# Side-chain swaps in a nanobody against a deazaflavin-dependent oxidoreductase

The target is a nitroreductase family deazaflavin-dependent oxidoreductase from the Terrabacteria group.

Target sequence: MTTLDPALASEQYGYLTTTGRTSGEPREIEIWFALEGSVVYVMSGGRDQSHWVRNLLAEPRVSMRIGETTFTAVARLVEAETDEDALVRRLLLAKYAPGHEGDLSEWGRRSLPVAIEVELVG

Starting nanobody, numbered sequentially along the chain: EVQLVESGGGLVQPGGSLTLSCAASGFNFRFYSMAWYRQAPGKKRELVAGITSDGSTNYMDSVKGRFTISRDNAKNSVYLQMNSLRAEDTAVYYCAALPEGNGVPIYWGQGTLVTVSS

A model of the two together, with the target as the first chain:
């Protein structure tokens, strides 16, 4: 399957585009992410109350840009209390906590993990 | 360099009004939720109002109906209209920027003091 260049893991932000569930218009956000093979993991501090989470629940096909690479993907929620859930939290805290002025432990515990499974690069 | 510069604070009588402004630069403003926080002496900093990149708003209970947050993406600015001010609104008000997905502030302004006093 398509994999992303591992060098993209060091990019500070990704740019996730979802389809507005009411408008049908593309909605782009800047977001923290962690790469794991062909999956891009993100987390929502607003959990399922965030517009981008609600959008992808209605239309799970999304696109994302990391650095100069743009790809299409299928988004899914990560099931609570699974190994994948623990992995997402660990990966994102490892990447972003060292540079953050503050304590991310509560954010890391309460946020909702989302897996963005790469479909097409290009 | 990221900058958030607050203005509009000052001394005001109870029942009065103020408009706070925050001018942002050095980041992709349209991708960020913006928020106003406040901190009174000896208290923890608390969220007052937030606004998403597409304009959805949220407010702490004690300010609902009195405060209005707004943003102007063309001017990279966020505003807080404060009406019916009370003594308990006295605080340093901080502009904050949060990446839309994360829900945690990563950029802060230096703050502007609002004093509500007779």
């Amino acid at each position: 399957m398509t994999t992303l260049d591992p060098a993209l893991a060091s990019e500070q932000y990704g740019y996730l585009t979802t389809t507005g569930r009411t408008s049908g218009e593309p909605r782009e956000i800047e977001i923290w992410f962690a790469l794991e093979g062909s999956v891009v993991y993100v987390m929502s501090g607003g959990r399922d109350q965030s517009h981008w989470v609600r959008n992808l629940l209605a239309e799970p096909r999304v696109s994302m840009r990391i650095g100069e690479t743009t790809f299409t993907a299928v988004a899914r929620l990560v099931e609570a209390e699974t190994d994948e859930d623990a992995l997402v939290r660990r990966l994102l805290l490892a990447k972003y906590a060292p540079g953050h002025e503050g304590d991310l432990s509560e954010w890391g515990r309460r946020s909702l993990p989302v897996a963005i499974e790469v479909e097409l690069v290009g | 360099e990221v900058q958030l510069v607050e203005s509009g604070g000052g001394l005001v009588q109870p029942g009065g009004s103020l408009t706070l402004s925050c001018a942002a630069s050095g980041f992709n403003f349209r991708f960020y939720s913006m928020a106003w926080y406040r901190q009174a002496p000896g208290k923890k900093r608390e969220l007052v109002a937030g606004i998403t990149s597409d304009g959805s708003t949220n407010y702490m209970d004690s300010v609902k109906g009195r405060f209005t947050i707004s943003r102007d993406n063309a001017k990279n600015s966020v505003y807080l209209q404060m009406n019916s001010l009370r003594a308990e609104d006295t605080a340093v008000y901080y502009c904050a920027a949060l990446p839309e997905g994360n829900g945690v502030p990563i950029y802060w302004g230096q703050g502007t003091l609002v004093t509500v006093s007779s």

All structures and binding effects here are computed predictions, not laboratory measurements.

## 1. Gly101→Val

Does Gly101→Val in the nanobody's CDR3 loop damage binding? It does: predicted binding suffers badly. The glycine's backbone forms a hydrogen bond with the backbone of target Gly45, whereas the mutant cannot be placed reliably on the target. A branched side chain may not fit where the chains come so close.

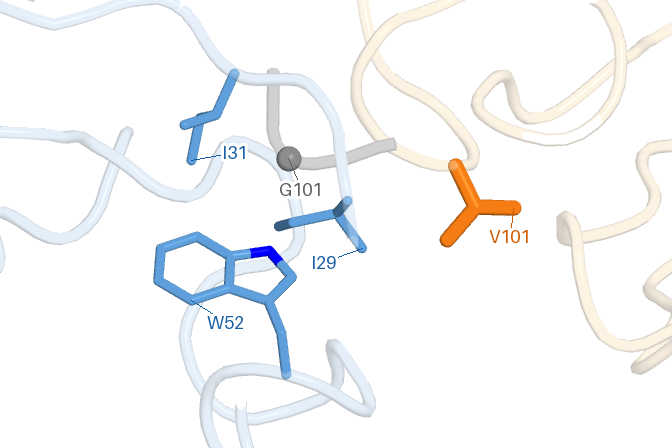
Gly101→Val overlaid on the earlier pose near target Ile29, Ile31 and Trp52, with the old side chain gray, the new one orange and target residues blue. Here and below, any dashes link polar atoms that lie close in one sampled model; some don't hold up in repeat predictions, and the text doesn't count them.

## 2. Val104→Thr

Tighter or looser binding after Val104→Thr in CDR3? Neither, really, in the prediction. Valine rests against target Leu104 and Trp107. Threonine, similar in shape but polar, keeps only the tryptophan contact, while binder Ile106 gains one with target His100, perhaps offsetting the loss.

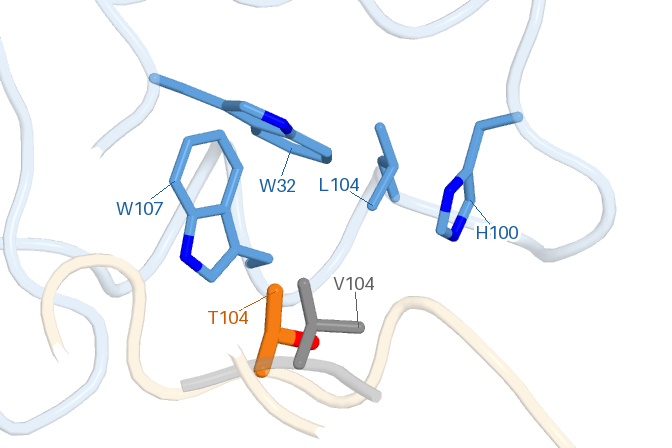
Val104→Thr among target Trp32, His100, Leu104 and Trp107.

## 3. Asn102→Leu

Does Asn102→Leu in CDR3 affect predicted binding? It doesn't appear to. Leucine gives up asparagine's hydrogen bond to the backbone of target Trp32, but still lies against that residue and keeps the backbone's bonds to target Gly45 and Trp107. Elsewhere, binder Tyr107 gains a hydrogen bond to target Tyr13, and binder Ser56 loses its bond to target His51. The amide itself seems dispensable.

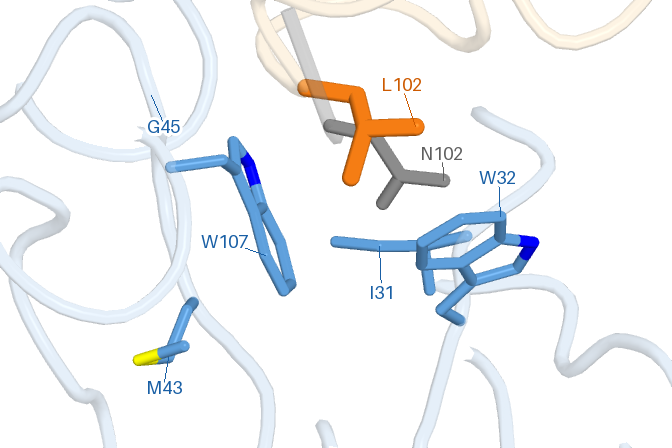
Asn102→Leu beside target Trp32, Gly45 and Trp107.

## 4. Arg30→Lys

Would Arg30→Lys in CDR1 be an upgrade? No, the prediction is more of a wash. Arginine forms a salt bridge with target Glu28, while lysine keeps the positive charge but finds no lasting partner. That suggests the bridge contributes little.

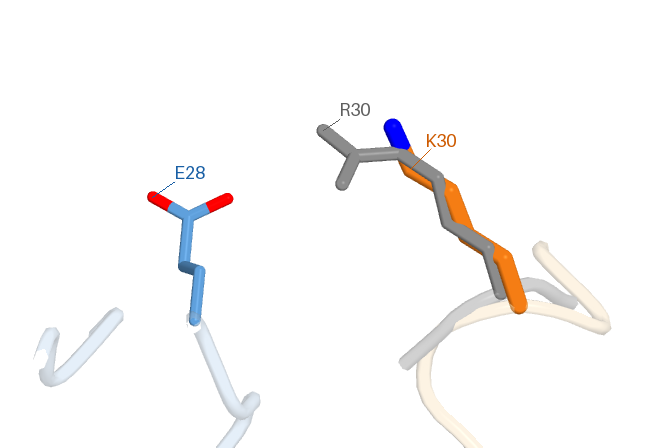
Arg30→Lys near target Glu28.

## 5. Gly103→Ile

Does Gly103→Ile in CDR3 hurt binding? Yes, modelled binding falls sharply. Glycine only grazes target Gly45, yet with isoleucine the nanobody has no dependable placement. The loop may need glycine's small size or its freedom to adopt unusual backbone angles.

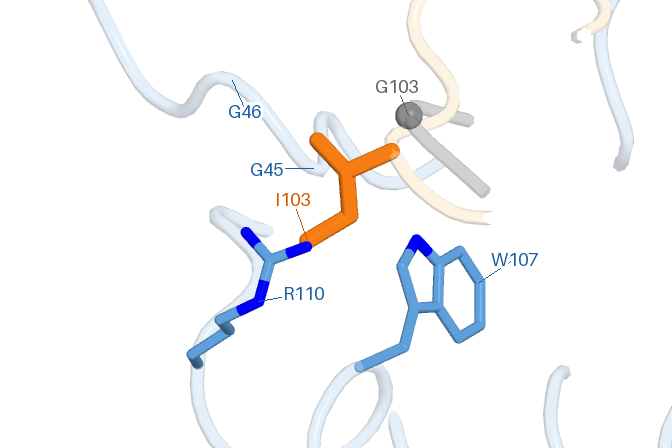
Gly103→Ile overlaid on the earlier pose near target Gly45, Gly46, Trp107 and Arg110.

## 6. Ser56→Lys

Is binding tighter or looser with Ser56→Lys in CDR2? It is predicted to be about the same. Serine's hydrogen bond to target His51 gives way to lysine lying against that residue, apparently an even trade.

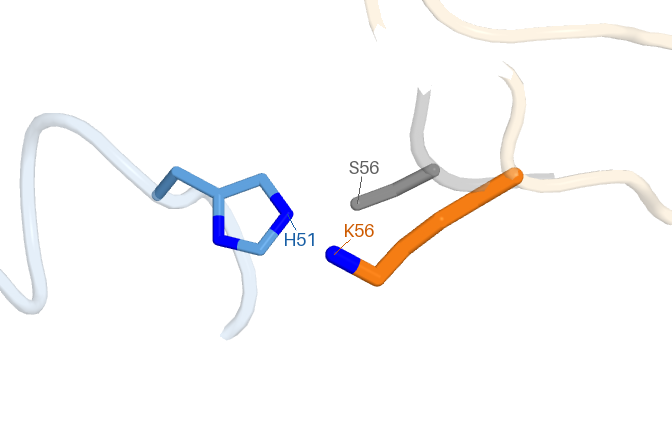
Ser56→Lys beside target His51.

## 7. Gly101→Pro

Does Gly101→Pro change how the nanobody binds? It seems to: predicted binding weakens. In place of glycine's backbone bond to target Gly45, there is no trustworthy bound arrangement. Proline adds bulk, restricts the backbone and lacks an amide hydrogen, any of which could matter. The starting design is still the running best.

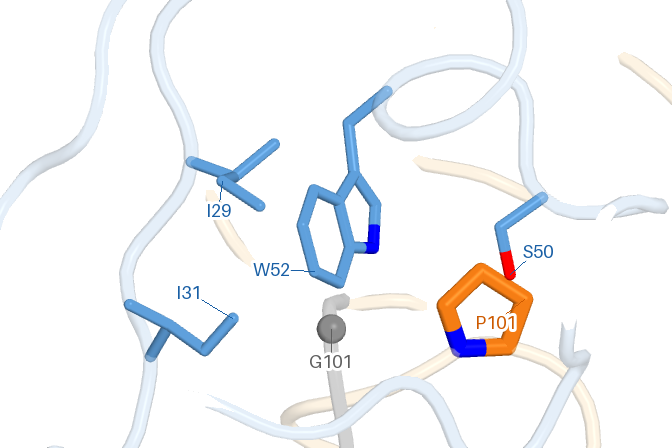
Gly101→Pro overlaid on the earlier pose near target Ile29, Ile31, Ser50 and Trp52.

## 8. Pro105→Leu

Suppose CDR3 takes Pro105→Leu. Is that an upgrade? Yes, a large predicted upgrade, and this mutant becomes the running best. Proline brushes target His100, and leucine only skims target His100 and Glu101.

Binder Asn102 now leans on target Trp107. Meanwhile, binder Tyr32 and Ser56 lose their hydrogen bonds to target Glu30 and His51, respectively, and binder Glu100 leaves target Ile29. These contacts do not readily explain so large a gain. Removing proline's rigid ring may let the loop settle better.

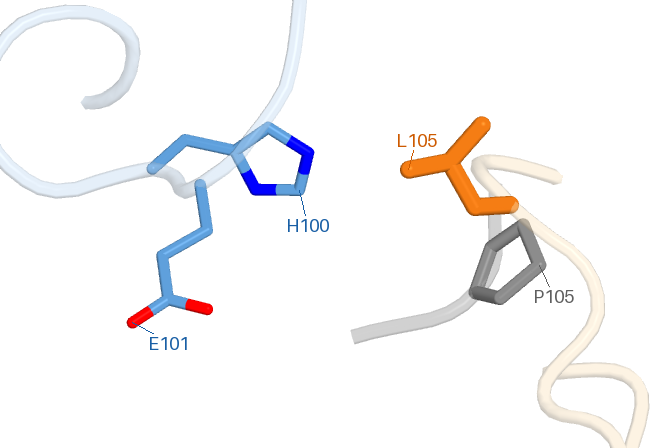
Pro105→Leu near target His100 and Glu101.

## 9. Gly101→Tyr

Is Gly101→Tyr harmful to binding? It is, severely, according to the prediction. In the running best, glycine's backbone now hydrogen-bonds to target Trp52. With tyrosine, no convincing complex emerges, probably because the ring has nowhere to go.

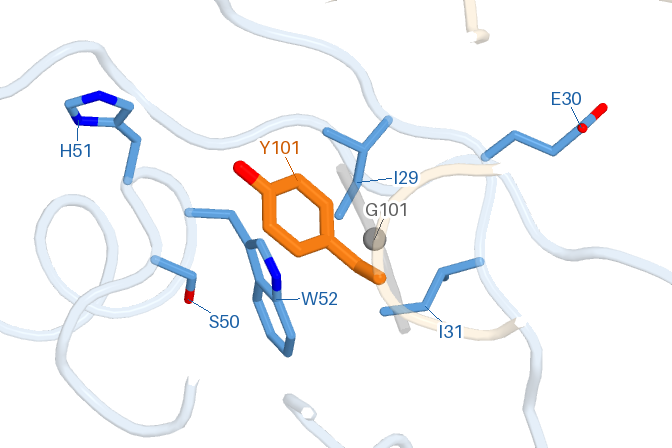
Gly101→Tyr among target Ile29, Ile31, His51 and Trp52.

## 10. Tyr32→His

Tighter or looser after Tyr32→His in CDR1? Neither: computed binding holds about level. Tyrosine now makes only glancing contact with target Glu30, and histidine does the same, so little seems to be at stake.

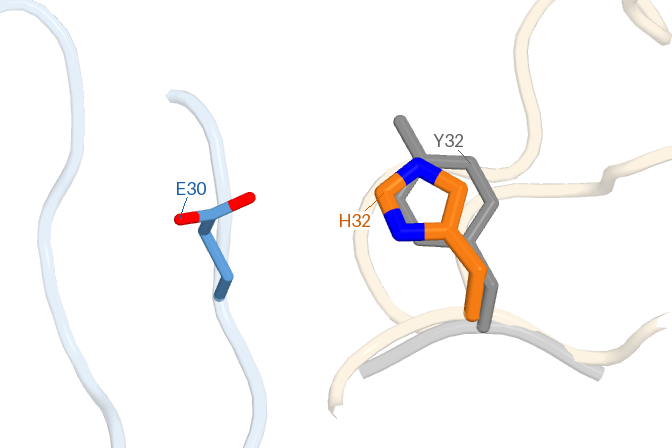
Tyr32→His near target Glu30.

## 11. Val104→Ala

Does Val104→Ala make a difference? It seems to: predicted binding improves, and Ala104 joins Leu105 in the running best. Valine and alanine both nestle against target Trp32 and Trp107, so no new partner explains the gain. A lone methyl group may simply fit more easily beside those bulky rings.

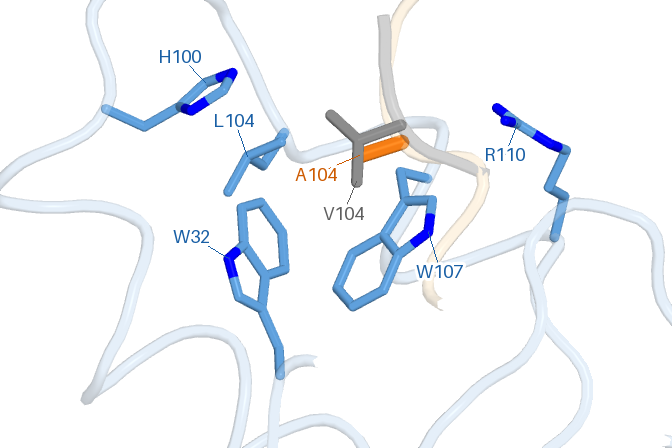
Val104→Ala among target Trp32, His100, Leu104 and Trp107.

## 12. Gly101→Ala

Would Gly101→Ala be a step up? No, it is a large predicted step down. Alanine keeps the backbone bond to target Trp52 and adds contact with target Ile29 and Ile31, but binder Glu100 loses its own backbone bond to that tryptophan. Even a methyl group may push the neighboring backbone out of position.

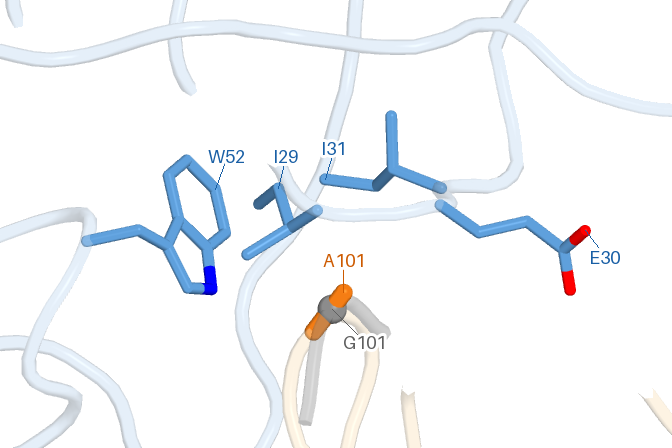
Gly101→Ala beside target Ile29, Glu30, Ile31 and Trp52.

## 13. Phe31→His

Does Phe31→His in CDR1 damage binding? It does, and the computed loss is large. Phenylalanine lies across target Tyr15, Glu28, Ile29 and Glu30, while the mutant's position on the target is uncertain. Despite its glutamates, this patch seems to prefer a hydrophobic ring to a smaller, polar one.

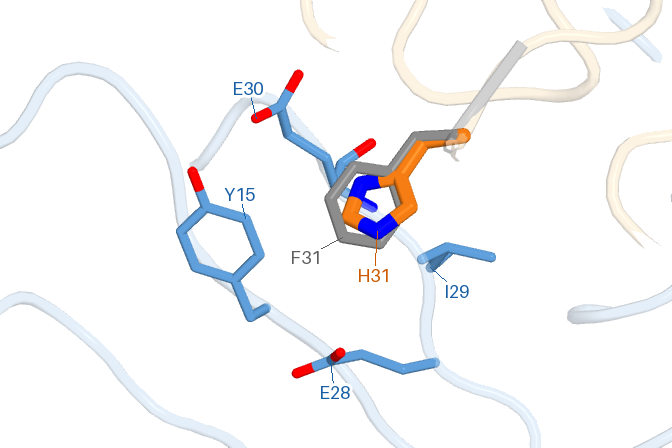
Phe31→His overlaid on the earlier pose near target Tyr15, Glu28, Ile29 and Glu30.

## 14. Gly101→Ser

Does Gly101→Ser tighten or loosen binding? It is predicted to loosen it greatly. Serine retains the backbone bond to target Trp52, meets target Ile29 and Ile31, and adds a hydrogen bond to the backbone of target Glu30. As with alanine, though, binder Glu100 loses its bond to target Trp52. The added contacts apparently cannot pay for the crowding.

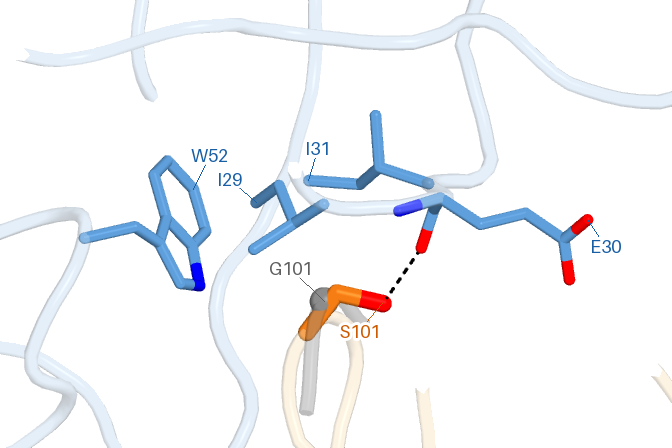
Gly101→Ser beside target Ile29, Glu30, Ile31 and Trp52.

## 15. Gly101→Val

With binder Ala104 and Leu105 in place, does Gly101→Val affect binding? It seems to: modelled binding is far weaker. Valine presses against target Ile29 and Ile31, and the nanobody shifts. Binder positions 100 and 101 lose their backbone bonds to target Trp52, as does binder Asn102 to target Gly45 and Trp107.

Binder Asn102 now meets target Ile31, binder Leu105 meets target Glu101, and binder Gly103 bonds through its backbone to target His100. These look like poor substitutes.

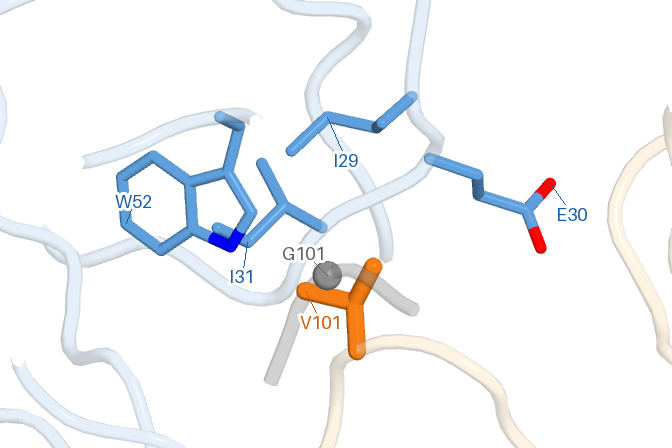
Gly101→Val beside target Ile29, Glu30, Ile31 and Trp52.

## 16. Ile106→Leu

Suppose Ile106→Leu goes into CDR3. Is that an upgrade? Yes, a predicted upgrade, and the running best takes on Leu106. Neither residue holds a lasting contact with the target, so the contacts leave this unexplained. Moving the side chain's branch away from the backbone might ease the loop's shape.

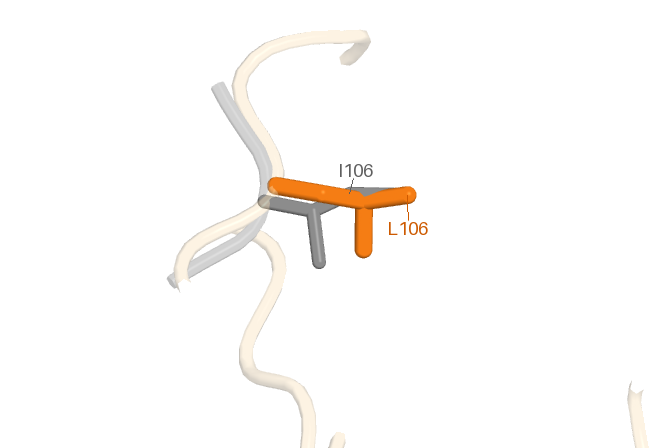
Ile106→Leu, with no target residue close enough to draw.

## 17. Gly103→Thr

Does Gly103→Thr impair binding? Yes, predicted binding suffers heavily. Glycine's backbone bond to target Trp107 is replaced by a threonine hydrogen bond to the backbone of target Gly46, and binder Asn102 loses its backbone bonds to target Gly45 and Trp107. A like-charge encounter between binder Glu1 and target Glu101 also disappears, but any relief seems too small to offset the disturbed loop.

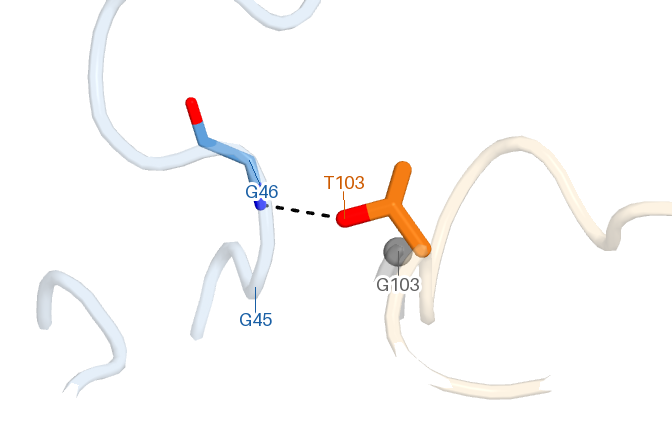
Gly103→Thr beside target Gly45 and Gly46.

## 18. Asn102→Ile

Tighter or looser after Asn102→Ile? Much looser, in the prediction. Isoleucine sits against target Tyr13 and Trp32, but this position's hydrogen bonds to target Trp32, Gly45 and Trp107 vanish. The nanobody shifts, and binder Gly101 trades its backbone bond to target Trp52 for one to target Trp32, while binder Gly103 loses its bond to target Trp107.

Leucine is tolerated here in the starting design, so branching next to the backbone may be the problem, although the two mutants also differ in the neighboring loop residues.

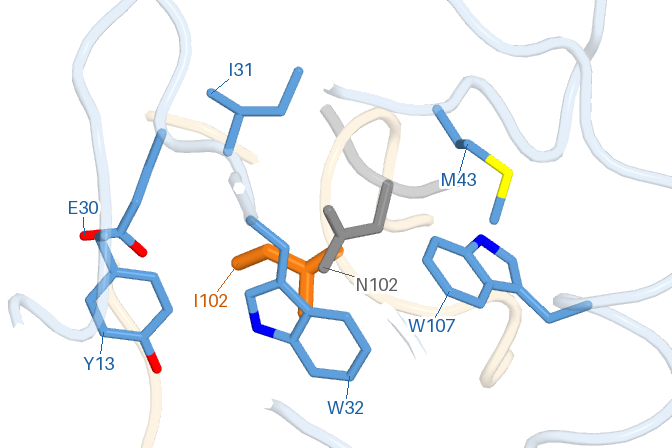
Asn102→Ile among target Tyr13, Ile31, Trp32 and Trp107.

## The overall best design

The best design carries Val104→Ala, Pro105→Leu and Ile106→Leu, and is predicted to bind far better than the start.

Its sequence: EVQLVESGGGLVQPGGSLTLSCAASGFNFRFYSMAWYRQAPGKKRELVAGITSDGSTNYMDSVKGRFTISRDNAKNSVYLQMNSLRAEDTAVYYCAALPEGNGALLYWGQGTLVTVSS

In its confidently modelled interface, binder Leu105 lies against target Trp32, Leu104 and Trp107, while binder Ala104 sits against target Gly45.

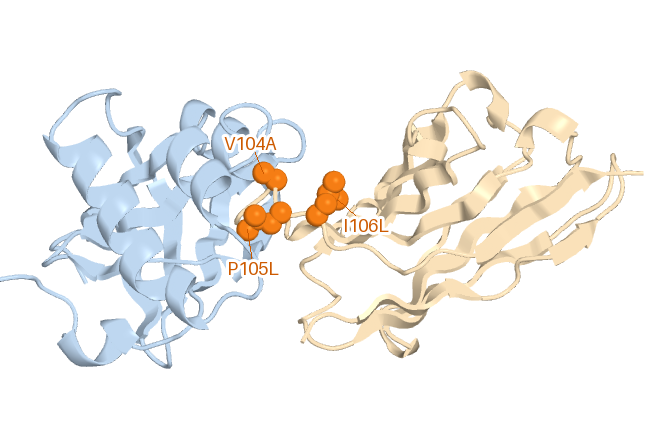
The whole final complex, with the target pale blue, the binder pale orange and side chains that differ from the start as orange spheres.

## What this target wants

The predictions favor a CDR3 whose backbone comes close to the target, with binder residues 100 to 103 hydrogen-bonding to target Trp32, Gly45, Trp52 and Trp107. That calls for glycine at binder positions 101 and 103, where every replacement tried fares worse. Between them, asparagine works and leucine is tolerated in the starting design, but isoleucine is best avoided.

Further along the loop, the predictions prefer a small alanine at 104 and leucines at 105 and 106. In CDR1 they favor the hydrophobic ring of Phe31, while binder positions 30, 32 and 56 accept the swaps tried. Above all, they argue against gaining side-chain contacts at the expense of CDR3's backbone hydrogen bonds.